# Mutating a minibinder against a C-methyltransferase domain-containing protein

The surface this binder covers is largely helical, with hydrophobic side chains bordered by charged ones. It belongs to a C-methyltransferase domain-containing protein from the Cyanobacteriota/Melainabacteria group, and the binder is an 87-residue minibinder. All structures and outcomes here are computed predictions, not laboratory measurements.

Target sequence: MIKGIKMQYFEEFLKKINFEKQLKKMAKVYKNKKILIYGAGSFYEVLHSNYDLSCLNIIGISDKNKTAGNVQTLYGYPAIKPGDIKKINPDVILVGLPDPIYLIEALKIDYSGIKIAPLVNKDRIEFLREILKI

Starting binder: SRRRREVEALYREALRALGDRAEARRILERMMDAARLTPEERRIIRETFDEVYRTARTLGEIAEFFRRLLEFLLYVVLVDEALSDDN

In silico complex, binder last:
């Protein structure tokens, strides 16, 4: 797979926010929880390629575009059509976007009763400085 | 959610008060309270608010500060709500 400037930016971003440390924390928070990943675009591709997610009980992955058709697996997980998520009934949906706020809000409407959270939590102080450009 | 709507309403109030630094500062404090920010986050925001008001040449520059602040606060509220929802 050819690495572009966008992919390099995502790699550096994940290092900057210390995603490895976040991953270890998530493994504790979601211990014994059924996890569905929502959002399997280029950001998730970089994350999946650079980090070992085997500490998370990921039972499937969904994407509005990539799992809408006849795809059976994606990144080694069962590919779950968005319409089938309720049948799968995960304990939590983790959103695999770098800026997930709007998608999380939309998913809460579509999947009320299922916990929706970001896969990537930015360091809030670093995020604050970045947003304020200081 | 209730906190999200409160933060958004305060943002709109701030946009109407940009030319009144004292009122804008009071609204800023209410925004940070609604988002339940940490002392360190509040300190950074207050310092930035002061610098923006000291250096801004237009009300548009001040409005941009509040727009960026809103983006941060909505992220904080969204994450807190997602983490605090009990299954």
């Amino acid at each position: 797979m050819i690495k572009g400037i966008k992919m390099q930016y995502f790699e550096e971003f994940l290092k900057k926010i210390n995603f490895e440390k976040q991953l270890k924390k998530m493994a504790k928070v979601y211990k014994n929880k059924k996890i569905l990943i929502y959002g399997a675009g280029s950001f998730y591709e970089v994350l999946h390629s650079n980090y070992d997610l085997s500490c998370l009980n990921i039972i499937g992955i969904s994407d509005k575009n990539k799992t809408a058709g006849n795809v059976q697996t994606l990144y080694g997980y069962p590919a779950i059509k968005p319409g089938d998520i309720k049948k799968i009934n995960p304990d939590v949906i983790l959103v695999g976007l770098p800026d997930p706020i709007y998608l999380i809000e939309a998913l809460k409407i579509d999947y009320s009763g299922i916990k929706i959270a970001p896969l990537v939590n930015k360091d809030r102080i670093e995020f604050l400085r970045e947003i304020l450009k200081i | 959610s209730r906190r999200r709507r409160e933060v958004e309403a305060l943002y709109r109030e701030a946009l109407r008060a940009l030319g009144d630094r004292a009122e804008a500062r009071r609204i800023l404090e209410r925004m940070m309270d609604a988002a339940r920010l940490t002392p360190e986050e509040r300190r950074i925001i207050r310092e930035t608010f002061d610098e923006v008001y000291r250096t801004a040449r237009t009300l548009g520059e001040i409005a941009e500060f509040f727009r960026r602040l809103l983006e941060f606060l909505l992220y904080v509220v969204l994450v807190d709500e997602a983490l605090s929802d009990d299954n």

The binder's helices 3 and 4 cover a hydrophobic patch formed by target I125, F127, L128, I131 and L132. Binder E41 and D80 form salt bridges with target R124, while R4 in helix 1 pairs with target E105. Each mutant is made from the running best, initially the starting binder, and compared with it.

## L78A

L78A is predicted to be neutral. In helix 4, the leucine packs against target I101 and I104, whereas alanine only grazes I101. That hydrophobic contact appears dispensable.

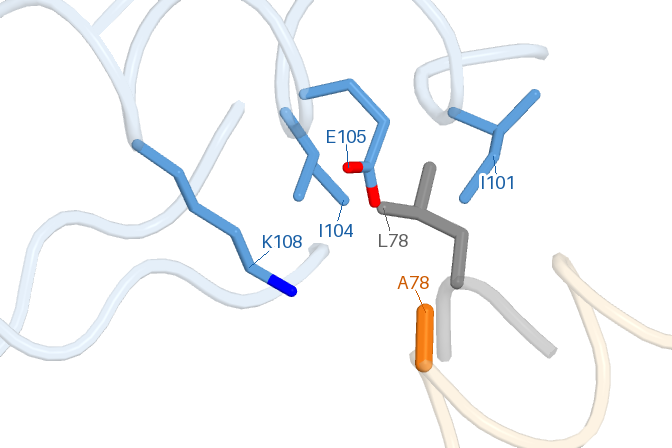
L78A beside target I101, I104, E105 and K108, with the old side chain gray, the new one orange and target residues blue. The close-ups each come from a single predicted structure, whose polar contacts are dashed; the text follows the consensus of the predictions, so the two can differ.

## F72R and N87Q

With F72R and N87Q, predicted binding is much weaker, and no reliable pose emerges. F72, in helix 4, normally rests on target F127, L128 and I131, while the terminal N87 just brushes target K115. Burying a charge in the hydrophobic patch is the likelier cause, although the mutations are not separated.

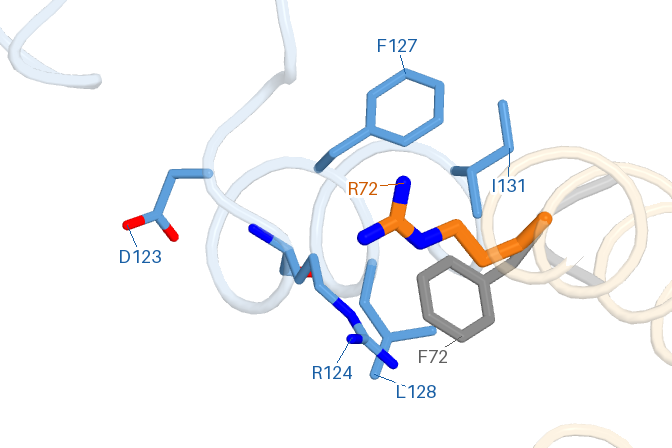
F72R with target D123, R124, F127, L128 and I131.

## F72Y and L78A

The pair F72Y and L78A scores level with the running best. Tyrosine keeps the packing on target F127, L128 and I131, but the pose shifts, and A78 meets target Y9 instead of I101 and I104. Binder Y75 loses its hydrogen bond to the target K122 backbone, while binder E71 gains a salt bridge with target K16.

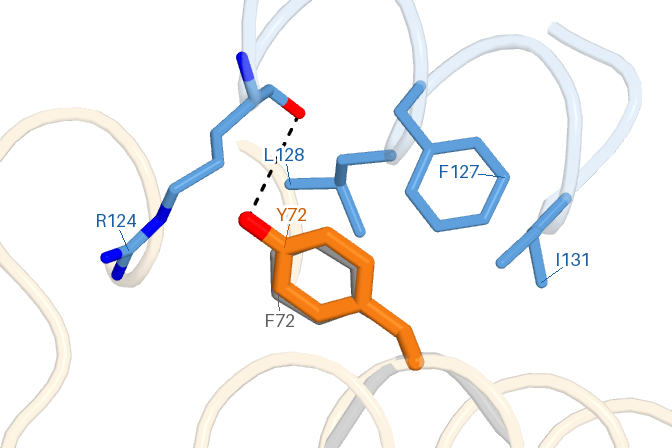
F72Y with target R124, F127, L128 and I131, the old binder overlaid on the new pose.

## F72Y

On its own, F72Y is predicted to be neutral. The aromatic ring keeps its hydrophobic partners, and the added hydroxyl allows a hydrogen bond to the target R124 backbone, with no evident benefit here.

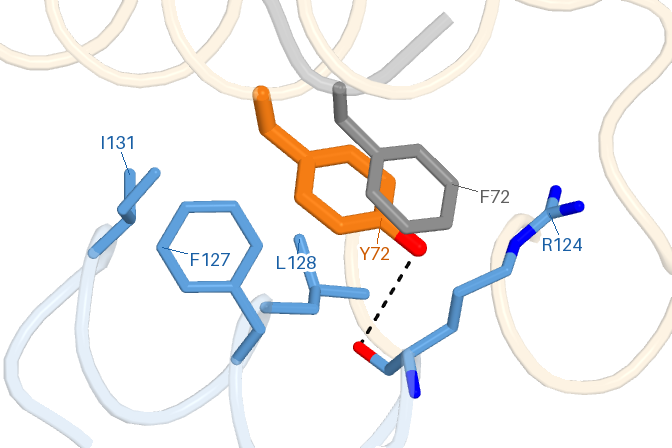
F72Y among target R124, F127, L128 and I131.

## E8K

Predicted binding is essentially unchanged by E8K. This helix 1 position makes no stable target contact with either charge, though binder R4 now lies near the similarly charged target K108.

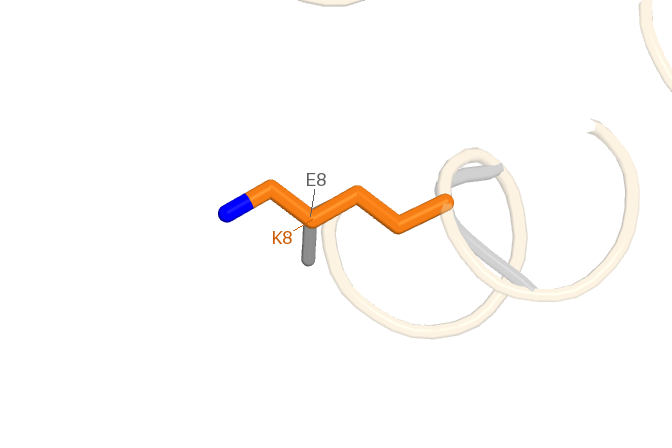
E8K, the old binder overlaid on the new pose, with no target residue close enough to draw.

## R4K

R4K scores about the same as the running best. Lysine preserves the salt bridge to target E105, so either positive side chain seems to serve. Elsewhere, binder F72 loses contact with target I131.

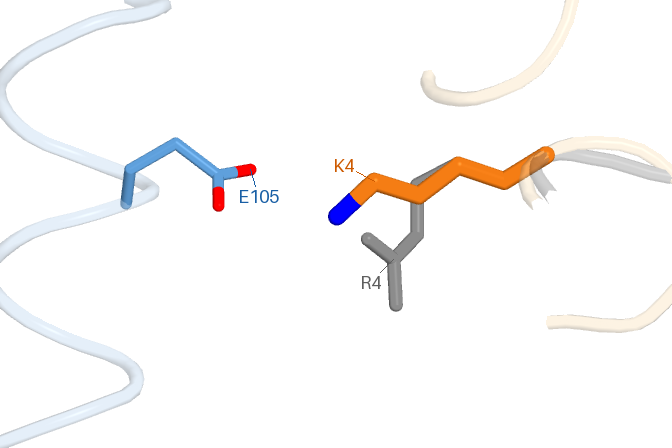
R4K and target E105, the old binder overlaid on the new pose.

## N87L

N87L is predicted to be neutral. The terminal asparagine only grazes target K115, and leucine finds no lasting partner, so there is little to lose or gain.

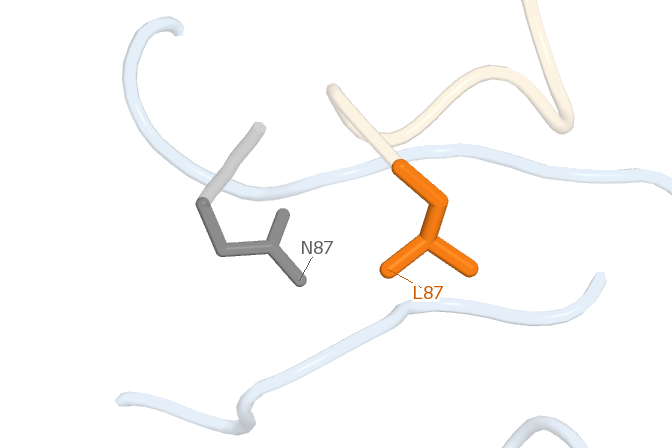
N87L, the old binder overlaid on the new pose, with no target residue in drawing range.

## R68K

R68K leaves predicted binding much as it was. In helix 4, the arginine lies against target I131, L132 and K133, close to the last one's positive charge. Lysine keeps the I131 and L132 packing but leaves K133, perhaps trading lost contact for less repulsion.

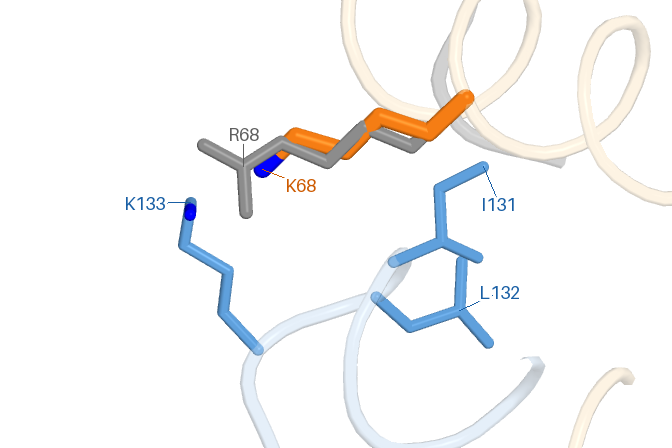
R68K with target I131, L132 and K133.

## L83K

The L83K mutant scores on a par with the running best. Near the end of helix 4, leucine makes only glancing contact with target Y30 and K115, and lysine makes none that persists.

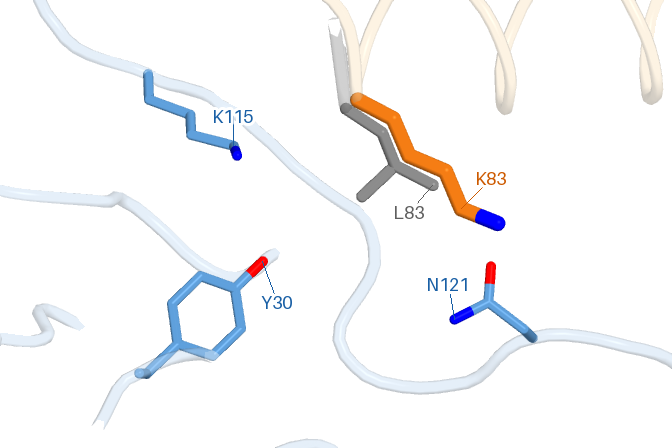
L83K near target Y30, K115 and N121.

## L83W

L83W is also predicted to be neutral. The large ring reaches target K25, M26 and N121, replacing the leucine's slight contacts. Extra packing at this edge of the site brings no apparent reward.

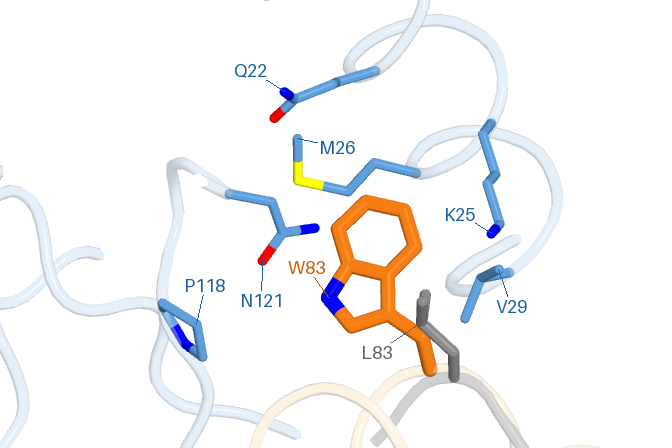
L83W with target Q22, K25, M26, V29, P118 and N121, the old binder overlaid on the new pose.

## E8K and L78A

Combining E8K and L78A makes predicted binding stronger. Position 8, previously without a partner, now forms a salt bridge with target E105. A78 gives up the leucine's packing on target I101 and I104 and just brushes A117. Binder R67 gains a hydrogen bond to target Y102, and binder R4 packs on target K108 despite their like charges.

Each mutation was neutral alone, so the benefit seems to need both. Possibly the smaller residue lets the binder settle where K8 can reach E105. This double mutant becomes the running best.

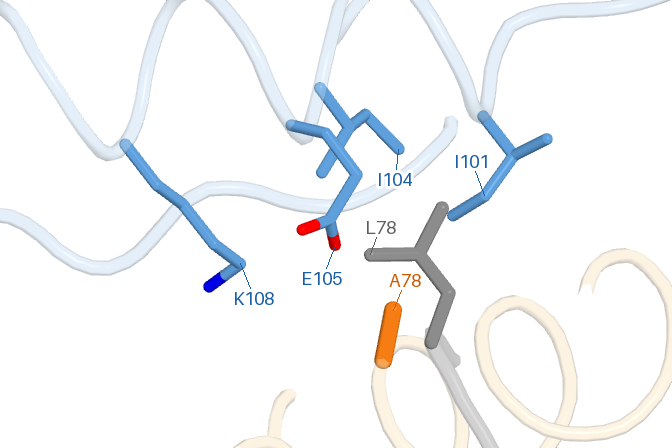
L78A beside target I101, I104, E105 and K108.

## F65Y

F65Y scores level with the new running best. Either ring at this helix 4 position packs on target L132, and the hydroxyl finds no target partner. Binder F72 picks up a contact with target R124.

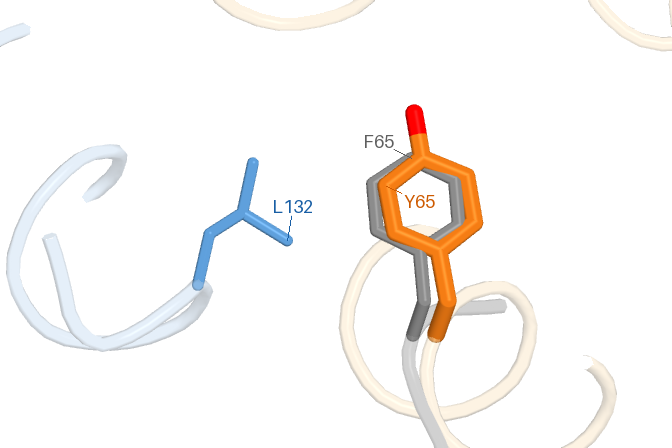
F65Y against target L132.

## E40M

Predicted binding holds steady with E40M. Glutamate and methionine both rest on target I125 from helix 3, suggesting that the carbon chain matters more here than the charge. Binder R43 is no longer close to the like charge of target R129.

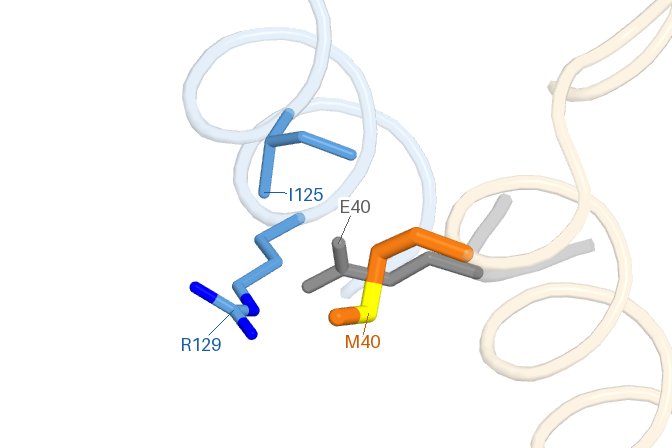
E40M with target I125 and R129.

## E41T

E41T is predicted to be beneficial. In helix 3, glutamate forms a salt bridge with target R124 and packs on L128, whereas threonine only grazes I125 and L128. The gain may arise elsewhere: binder Y75 adds a hydrogen bond to the target V120 backbone and packs on K122. Binder R43 also parts from target R129, though that accompanied the neutral E40M too. E41T is carried forward, despite the lost salt bridge.

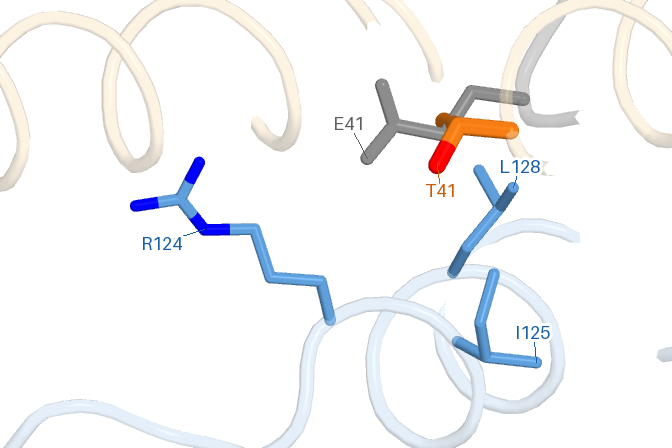
E41T with target R124, I125 and L128.

## E71S

E71S scores below the running best. From helix 4, glutamate packs against target I101 and I131, while serine makes only faint contact with these and Y102. The short side chain probably leaves this space underfilled.

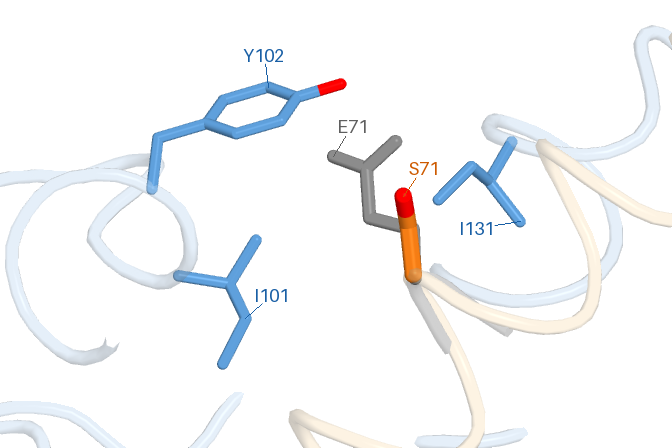
E71S with target I101, Y102 and I131.

## F72V

F72V is predicted to be strongly deleterious, and the complex has no dependable pose. Valine is hydrophobic, but presumably too small to span target F127, L128 and I131 as the ring does. Greasiness alone does not seem sufficient here.

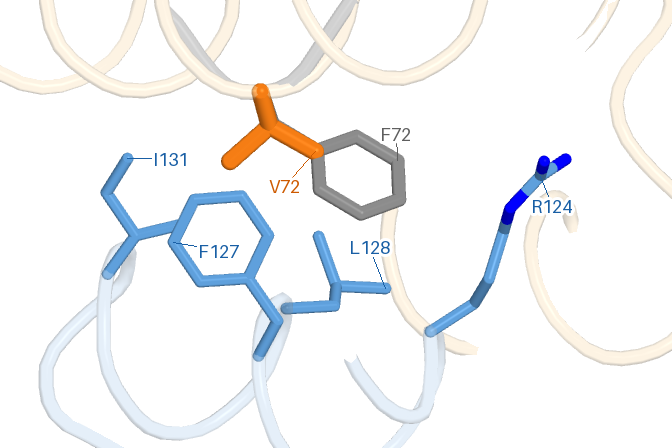
F72V with target R124, F127, L128 and I131, the mutant overlaid on the earlier pose.

## R68E and N87W

Together, R68E and N87W score far below the running best, leaving no trustworthy pose. Before the change, R68 hydrogen-bonds to the target I131 backbone and packs on I131, L132 and K133, while N87 has no stable contact. Glutamate might seem a good match for K133, but it is shorter and cannot donate that hydrogen bond. R68E is thus the likelier cause, though N87W cannot be excluded.

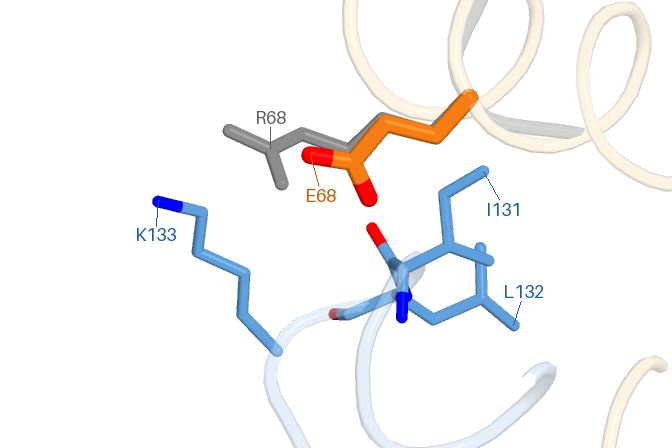
R68E with target I131, L132 and K133, the mutant overlaid on the earlier pose.

## F72Y with K8, T41 and A78 in place

In this background, F72Y gives stronger predicted binding and is kept. Tyrosine retains the packing on target F127, L128 and I131 and adds a hydrogen bond to the R124 backbone. The same contacts were neutral in the starting binder, so they do not explain the difference. The mutation's value appears to depend on its background.

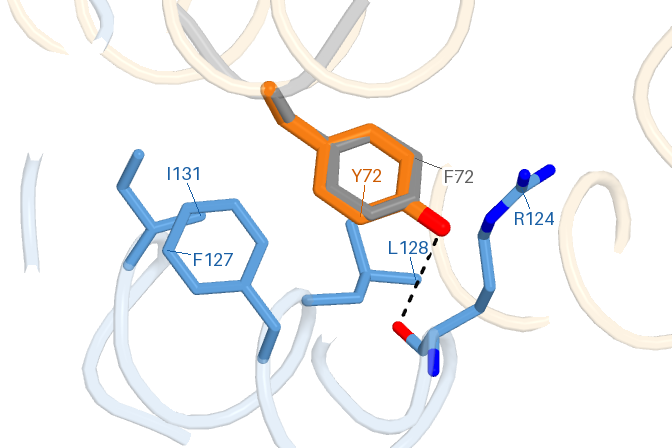
F72Y among target R124, F127, L128 and I131.

## A82S

A82S is predicted to be neutral. Late in helix 4, alanine lightly touches target V29, Y30, K115 and A117, whereas the serine residue hydrogen-bonds through its backbone to Y30. Binder A78 and E81 gain contacts with target P118 and K115, respectively, but the mutation is not kept.

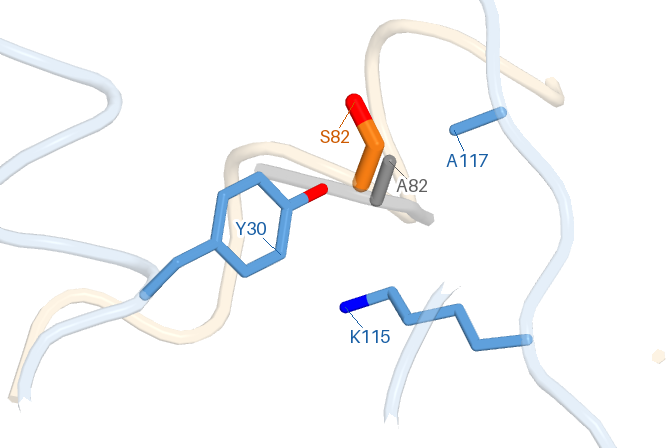
A82S with target Y30, K115 and A117.

## What the target asks of a binder

The overall best design carries E8K, E41T, F72Y and L78A. It scores far above the starting binder, and its interface is modelled with confidence.

Final binder: SRRRREVKALYREALRALGDRAEARRILERMMDAARLTPETRRIIRETFDEVYRTARTLGEIAEFFRRLLEYLLYVVAVDEALSDDN

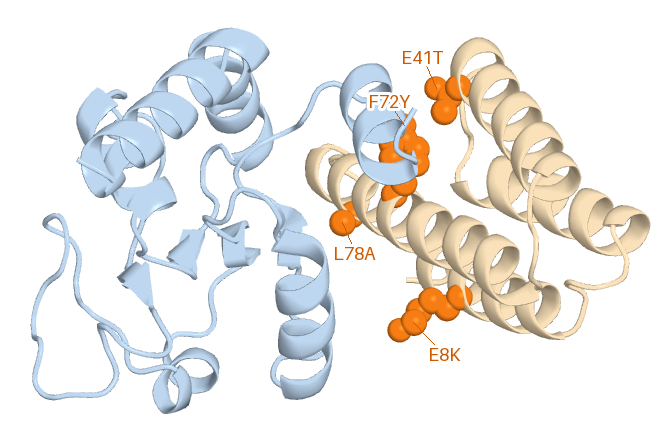
The final complex, with the target pale blue, the binder pale orange and side chains that differ from the start as orange spheres.

The predictions favor an aromatic ring at binder position 72, covering target F127, L128 and I131, with tyrosine preferred in the final background. They also favor a long side chain at 71, against target I101 and I131. Arginine at 68 packs on target I131 and L132, as lysine did in the starting binder.

Around this core, binder I44, I45, T48 and F65 cover the hydrophobic patch, Y75 bonds to the target backbone, and D80 pairs with target R124. Of these, only position 65 was varied, and it accepts tyrosine. At the rim, the predictions favor positive residues at 4 and 8 facing target E105, alanine at 78 in partnership with K8, and threonine over glutamate at 41. Single mutations at 40, 82, 83 and 87 make little difference.

The predictions argue against shrinking binder residues 71 or 72. Arginine at 72 and glutamate at 68 are also best avoided, although each was tested only alongside a second mutation.